Interviewer: What is the target?

Designer: A bacterial protein containing a DUF5615 domain. The binder is a 66-residue minibinder.

Interviewer: The target sequence is MHFLLDANMPRSAAGAVRAAGHECTHLRDTPLADASDAEIAEHARAGRLALMTRDFDFADERAYPPEEHAGIAVFWLPETAGADLVVQLVAAFMRENTCIAALPGRLAIVEFGRIRLRPKPAEWS

The starting binder is MTEEEFQEFAEWARKRMKEEGISEEKIEEAIKKAREFFFAMGMPPAEEGDYVHYVGFDFILNKVLN

Predicted complex (target, then binder):
Amino acid sequence: MHFLLDANMPRSAAGAVRAAGHECTHLRDTPLADASDAEIAEHARAGRLALMTRDFDFADERAYPPEEHAGIAVFWLPETAGADLVVQLVAAFMRENTCIAALPGRLAIVEFGRIRLRPKPAEWS
Amino acid sequence: MTEEEFQEFAEWARKRMKEEGISEEKIEEAIKKAREFFFAMGMPPAEEGDYVHYVGFDFILNKVLN
């Protein structure tokens, strides 16, 4: 898959995604480095990029219907969390192969200890 | 994260640690440290109807225990 890291994600998180065998682009390395949330989401949708972000505005399913996207993963961490902890959570997420395979068309809320998926995968009921 | 949600995670984590051959003593220490970590982070409750996939065994074992 090809992942797009939002500007609020540390650049070193791209290394964790690539180490798991996926392509990864950081938003700051594109012409869209200063784009609005709507522009970022549309770029990801149109390009079939799985979006990774810490911004819970992207968890609004009315604004960003998951079924139209190649995946939206929103990482929950306290604001005091440093880049190292964010990278650790991204690395942990990338090791969950069944979650990654299910991500297209879904919103994932990624936390330490759990991943929540919407809509629920049928085989996971 | 509610107390009930934590206990569900803990049950999953205990099972995983037993399968890896980890001693009961270390399992309970890991669960105690995981609880302290998760509640210190202030994780919100899951929404009604959310599907939850428990993860982070490697992180808990390697980072929270140390």

Where do they meet?

Designer: Along a target strand carrying Arg114, Ile115, Arg116, Leu117 and Arg118, which pairs with a binder strand. Nearby are the target's Trp76, Phe112 and a helix bearing Gln88, Leu89 and Ala92. Every structure and binding effect here comes from computation, not experiment.

Interviewer: How would you characterise binding after the binder mutation Val55Phe?

Designer: Improved, by prediction. Val55 sits in a loop against the target's Glu96, Gly113, Arg114 and Ile115, with a backbone hydrogen bond to Gly113. Phenylalanine keeps all that and reaches Ala92, probably filling space valine leaves empty. This candidate becomes the template, the design that further mutations build on.

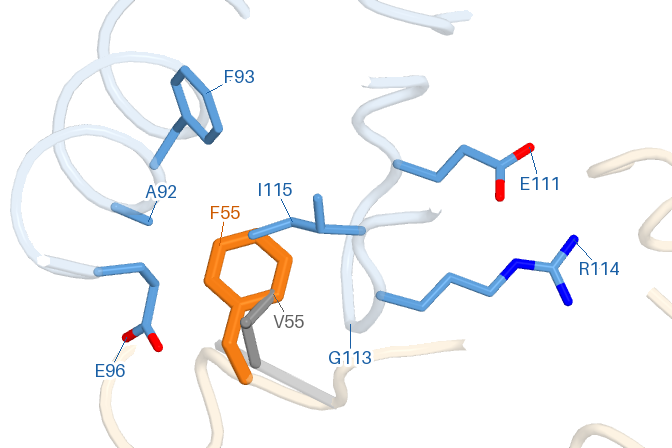
Val55Phe near the target's Ala92, Glu96 and Ile115, with the old side chain gray, the new one orange and target residues blue. In every panel, a dashed line is a polar contact in that particular model; the discussion ignores those that don't recur across predictions.

Interviewer: Up, down or flat after Met1Phe, Asp50His and Phe59Gly?

Designer: Predicted binding goes down, so the template stays. Position 1 still touches the target's Arg114. In the loop before the binder's strand, His50 lies against Arg116 and Arg118 but loses aspartate's salt bridges to them. Gly59, in the third helix, gives up packing on the target's Phe112. Either loss could matter.

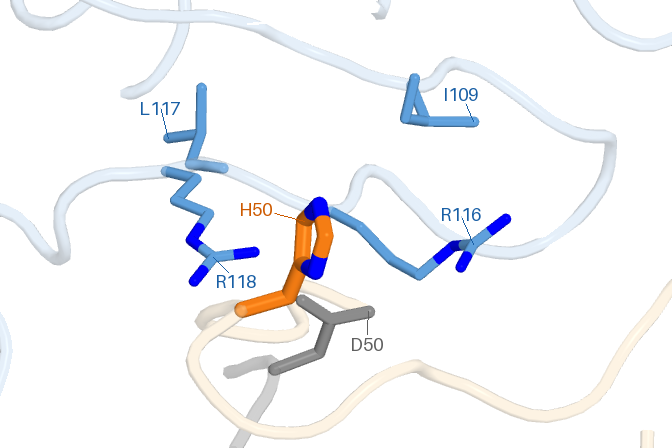
Asp50His beside the target's Arg116 and Arg118.

Interviewer: True or false: Glu5Gln, Phe38Tyr and Glu47Gln together would favor binding.

Designer: False; they are predicted to disfavor it heavily, and are dropped. In the template, Glu5 and Glu47 form salt bridges with the target's Arg114 and Arg118, while Phe38 rests on Phe112. Removing those charges or adding a hydroxyl to a nonpolar contact might hurt, but the modelled placement is too uncertain to say.

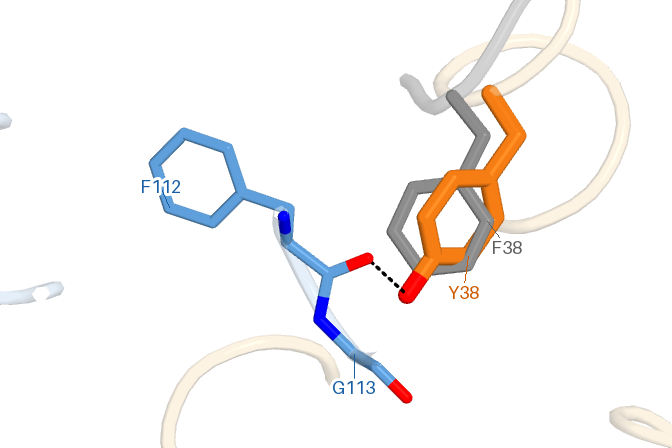
Phe38Tyr near the target's Phe112 and Gly113.

Interviewer: Imagine changing only Phe38Leu. How would affinity compare?

Designer: Predicted affinity is comparable, and the template stands. From the second helix, leucine covers the target's Phe112 as phenylalanine does, so an aromatic ring seems unnecessary. Elsewhere, the binder's Lys63 gains a hydrogen bond to Gln88, while its Met41 and Val52 lose some packing.

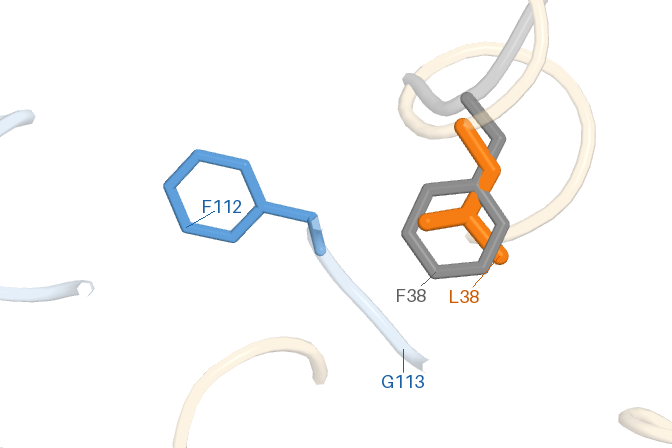
Phe38Leu beside the target's Phe112 and Gly113.

Interviewer: What is the outcome of Gly42Leu, Asp50Trp and Phe59Tyr?

Designer: Impaired binding is predicted, so none is kept. The template's Gly42 grazes the target's Trp76, Asp50 pairs with Arg116 and Arg118, and Phe59 meets Phe112. This candidate has no reliable modelled arrangement. Losing aspartate's charge is a suspect again, but the added bulk could also be responsible.

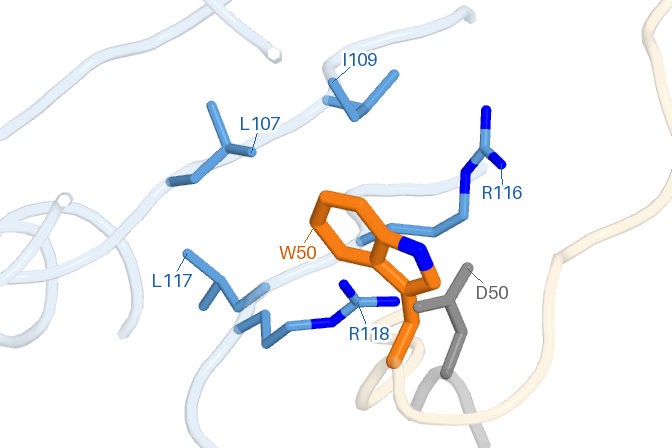
Asp50Trp near the target's Arg116, Leu117 and Arg118.

Interviewer: Up, down or flat for Phe59Leu?

Designer: Flat in the prediction. Leucine keeps the contact with the target's Phe112 and adds Gln88 and Leu89, while the binder's Phe55 reaches Leu89 and Phe93. A branched nonpolar side chain seems to fit, but the extra contacts bring no clear gain, and the template is unchanged.

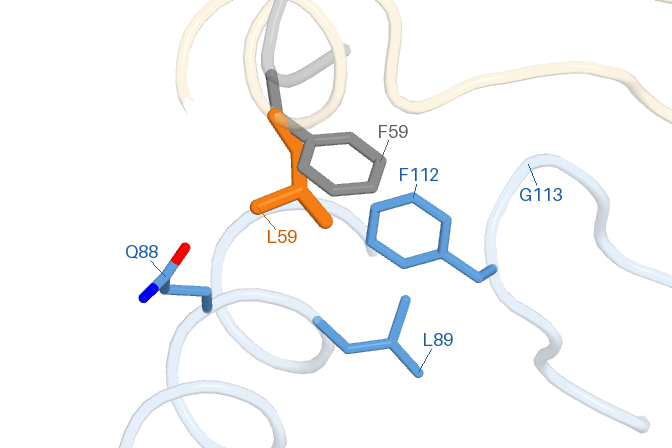
Phe59Leu among the target's Gln88, Leu89 and Phe112.

Interviewer: True or false: Val52Ile would favor binding.

Designer: False; predicted binding is about the same, so it isn't adopted. Val52, on the binder's strand, lies against the target's Arg114 and Arg116, and isoleucine retains only Arg114. Both side chains are beta-branched and suit a strand, which may explain the tolerance.

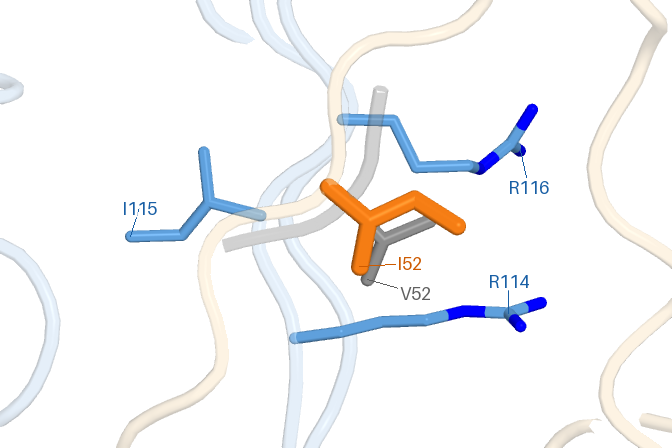
Val52Ile beside the target's Arg114 and Arg116.

Interviewer: Suppose the only difference is Glu47Thr. How does affinity compare?

Designer: It is predicted to be roughly unchanged, and we keep glutamate. This loop position trades its salt bridge with the target's Arg118 for a hydrogen bond. A polar partner appears sufficient, even without a charge.

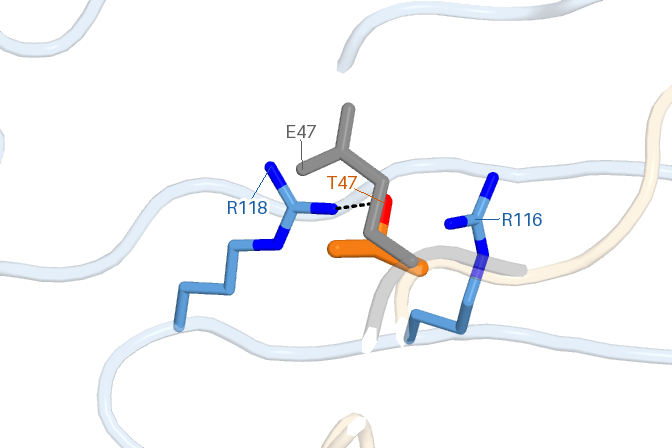
Glu47Thr near the target's Arg116 and Arg118.

Interviewer: Characterise binding with Met43Pro, His53Tyr and Asp58Phe.

Designer: The prediction is impaired binding, and they are set aside. In the template, Met43 lies on the target's Trp76 and Glu111. His53 hydrogen-bonds to Glu96 and pairs its backbone with Ile115, and Asp58 forms a salt bridge with Arg95. Proline restricts the loop and phenylalanine removes a charge, but without a trustworthy pose I can't assign blame.

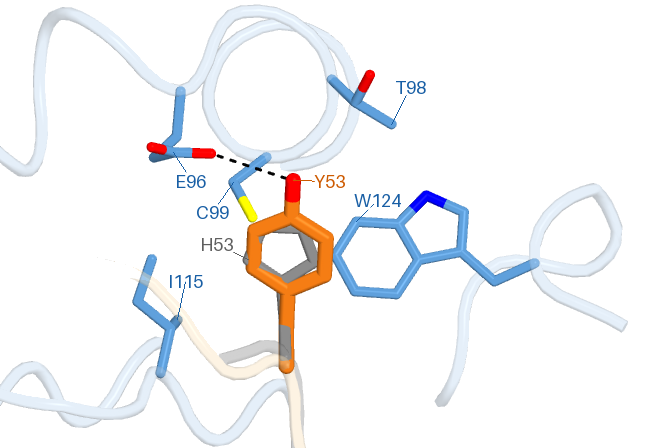
His53Tyr near the target's Glu96, Cys99, Ile115 and Trp124.

Interviewer: Up, down or flat with Phe38Leu, Val52Ile and Phe59Leu together?

Designer: Up by a large predicted margin, making this the new template. Leu38 still covers the target's Phe112, Ile52 holds both Arg114 and Arg116, and Leu59 adds Gln88 and Leu89 to its Phe112 contact. The binder's Met41 swaps packing on Trp76 for a backbone hydrogen bond, Ile60 meets Phe112, and Lys63 bonds to Gln88. Each mutation alone is neutral, so the credit belongs to the combination, perhaps because the smaller leucines let the surfaces settle together.

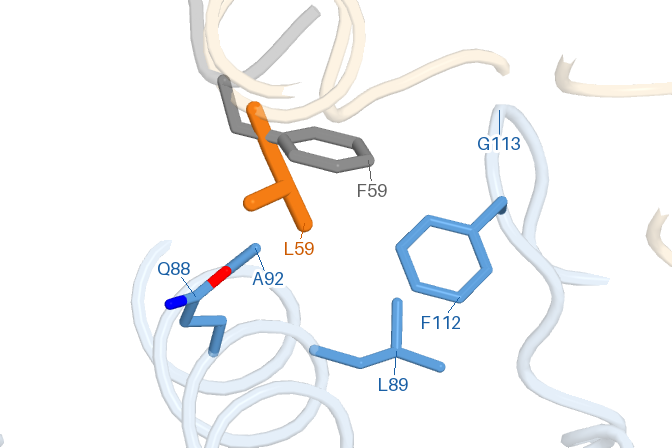
Phe59Leu with the target's Gln88, Leu89, Ala92 and Phe112.

Interviewer: True or false: Pro45Arg would favor binding.

Designer: False; it is expected to disfavor binding, so proline stays. Either residue only brushes the target's Arg114 and Arg116. Arginine brings positive charge near them and removes proline's loop rigidity, and either change could be costly. The binder's Met41 also loses its hydrogen bond to Trp76.

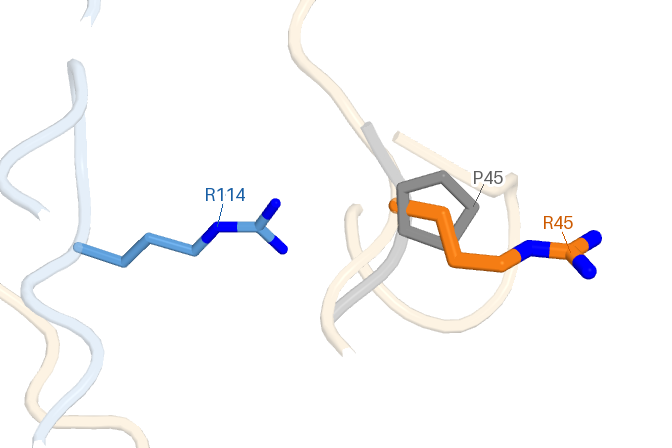
Pro45Arg near the target's Arg114.

Interviewer: Imagine the template with just Glu47Phe. What happens to affinity?

Designer: Predicted affinity is much lower, and glutamate remains. The salt bridge to the target's Arg118 disappears, and the ring hardly touches Arg116 or Arg118. The binder's Tyr51 also loses its backbone pairing with Leu117. Since threonine is tolerated on the earlier template, the likely problem is a bulky side chain that cannot hydrogen-bond, more than the lost charge.

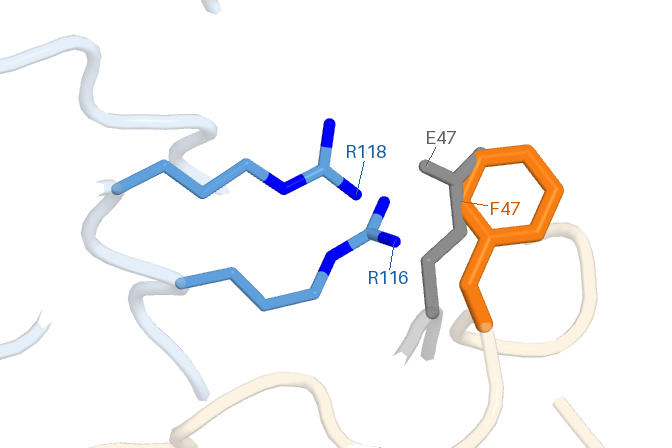
Glu47Phe near the target's Arg116 and Arg118.

Interviewer: How would you describe binding after Phe57Leu?

Designer: Greatly improved in the prediction, and this becomes the template. Neither side chain at this third-helix position makes lasting contact with the target. The binder's Phe55 gains Phe93, while Ile60 leaves Phe112. Those shifts don't explain so large a gain, though altered packing within the binder might.

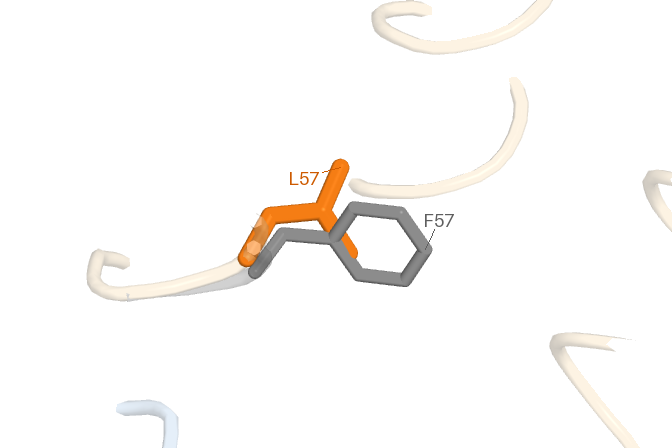
Phe57Leu, with no target residue close enough to be drawn.

Interviewer: Up, down or flat after His53Trp?

Designer: Computed binding is flat, so histidine stays. Tryptophan preserves the hydrogen bond to the target's Glu96, the backbone pairing with Ile115 and the packing on Cys99, and extends to Thr98 and Trp124. Both rings can donate a hydrogen bond, which may matter more than size.

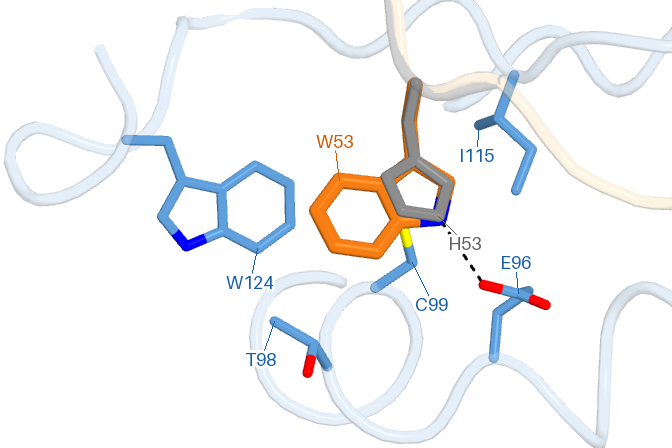
His53Trp among the target's Glu96, Thr98, Cys99, Ile115 and Trp124.

Interviewer: True or false: Phe55Met would favor binding.

Designer: False; the prediction barely moves, and phenylalanine is retained. Methionine loses packing on the target's Phe93 and Gly113 but keeps Ala92, Glu96, Arg114, Ile115 and the backbone hydrogen bond. Both reach Ala92, unlike valine, suggesting that nonpolar reach counts more than aromaticity.

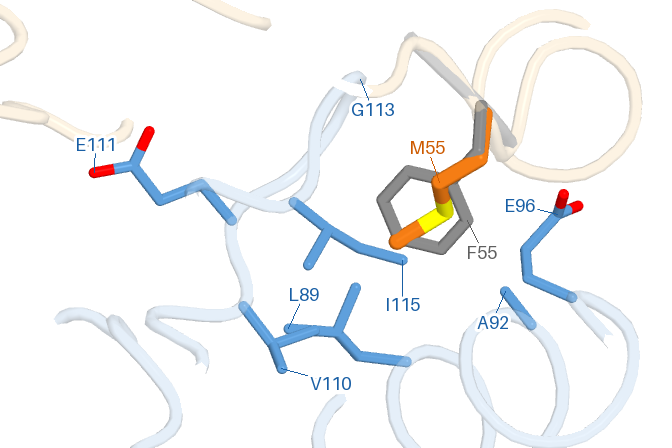
Phe55Met near the target's Ala92, Glu96 and Ile115.

Interviewer: Picture a version differing only by Tyr54Met. How would its affinity compare?

Designer: Comparable, as modelled, so the template holds. Tyr54, on the binder's strand, lies against the target's Arg114, whereas methionine only skims Gly113 and Arg114. That ring contact apparently contributes little.

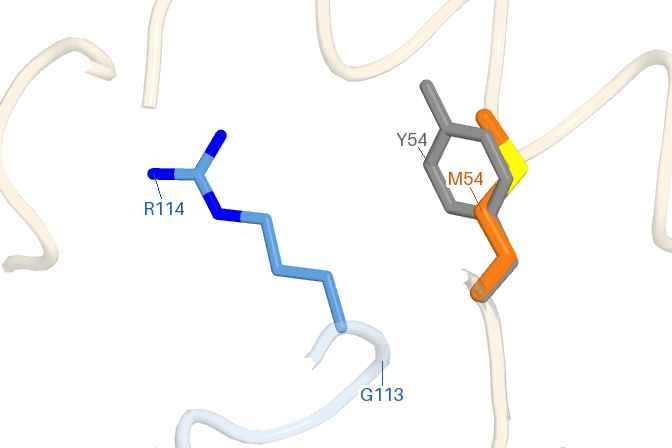
Tyr54Met near the target's Gly113 and Arg114.

Interviewer: Which design is best overall?

Designer: The one carrying Phe38Leu, Val52Ile, Val55Phe, Phe57Leu and Phe59Leu. It has a confidently modelled interface and is predicted to bind far better than the start.

Its sequence is MTEEEFQEFAEWARKRMKEEGISEEKIEEAIKKAREFLFAMGMPPAEEGDYIHYFGLDLILNKVLN

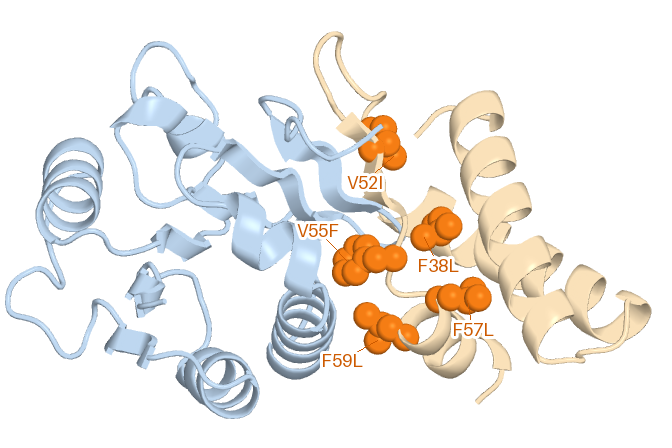
The final complex, with the target pale blue, the binder pale orange and the side chains that differ from the start as orange spheres.

Interviewer: So what does this target want from a binder?

Designer: The predictions favor backbone pairing from binder positions 51, 53 and 55 to the target's Leu117, Ile115 and Gly113. Position 55 suits a long nonpolar side chain reaching Ala92, and 53 a ring that hydrogen-bonds to Glu96. Leucines at 38 and 59 around the target's Phe112 are favored in combination with isoleucine at 52, as is leucine at 57, away from the interface.

The best design meets the target's arginines with Glu5, Glu47 and Asp50. Position 47 tolerates threonine, while the acids at 5 and 50 are only changed alongside other mutations, so their individual importance is uncertain. The predictions argue against phenylalanine at 47 and arginine at 45, both close to the target's positively charged strand.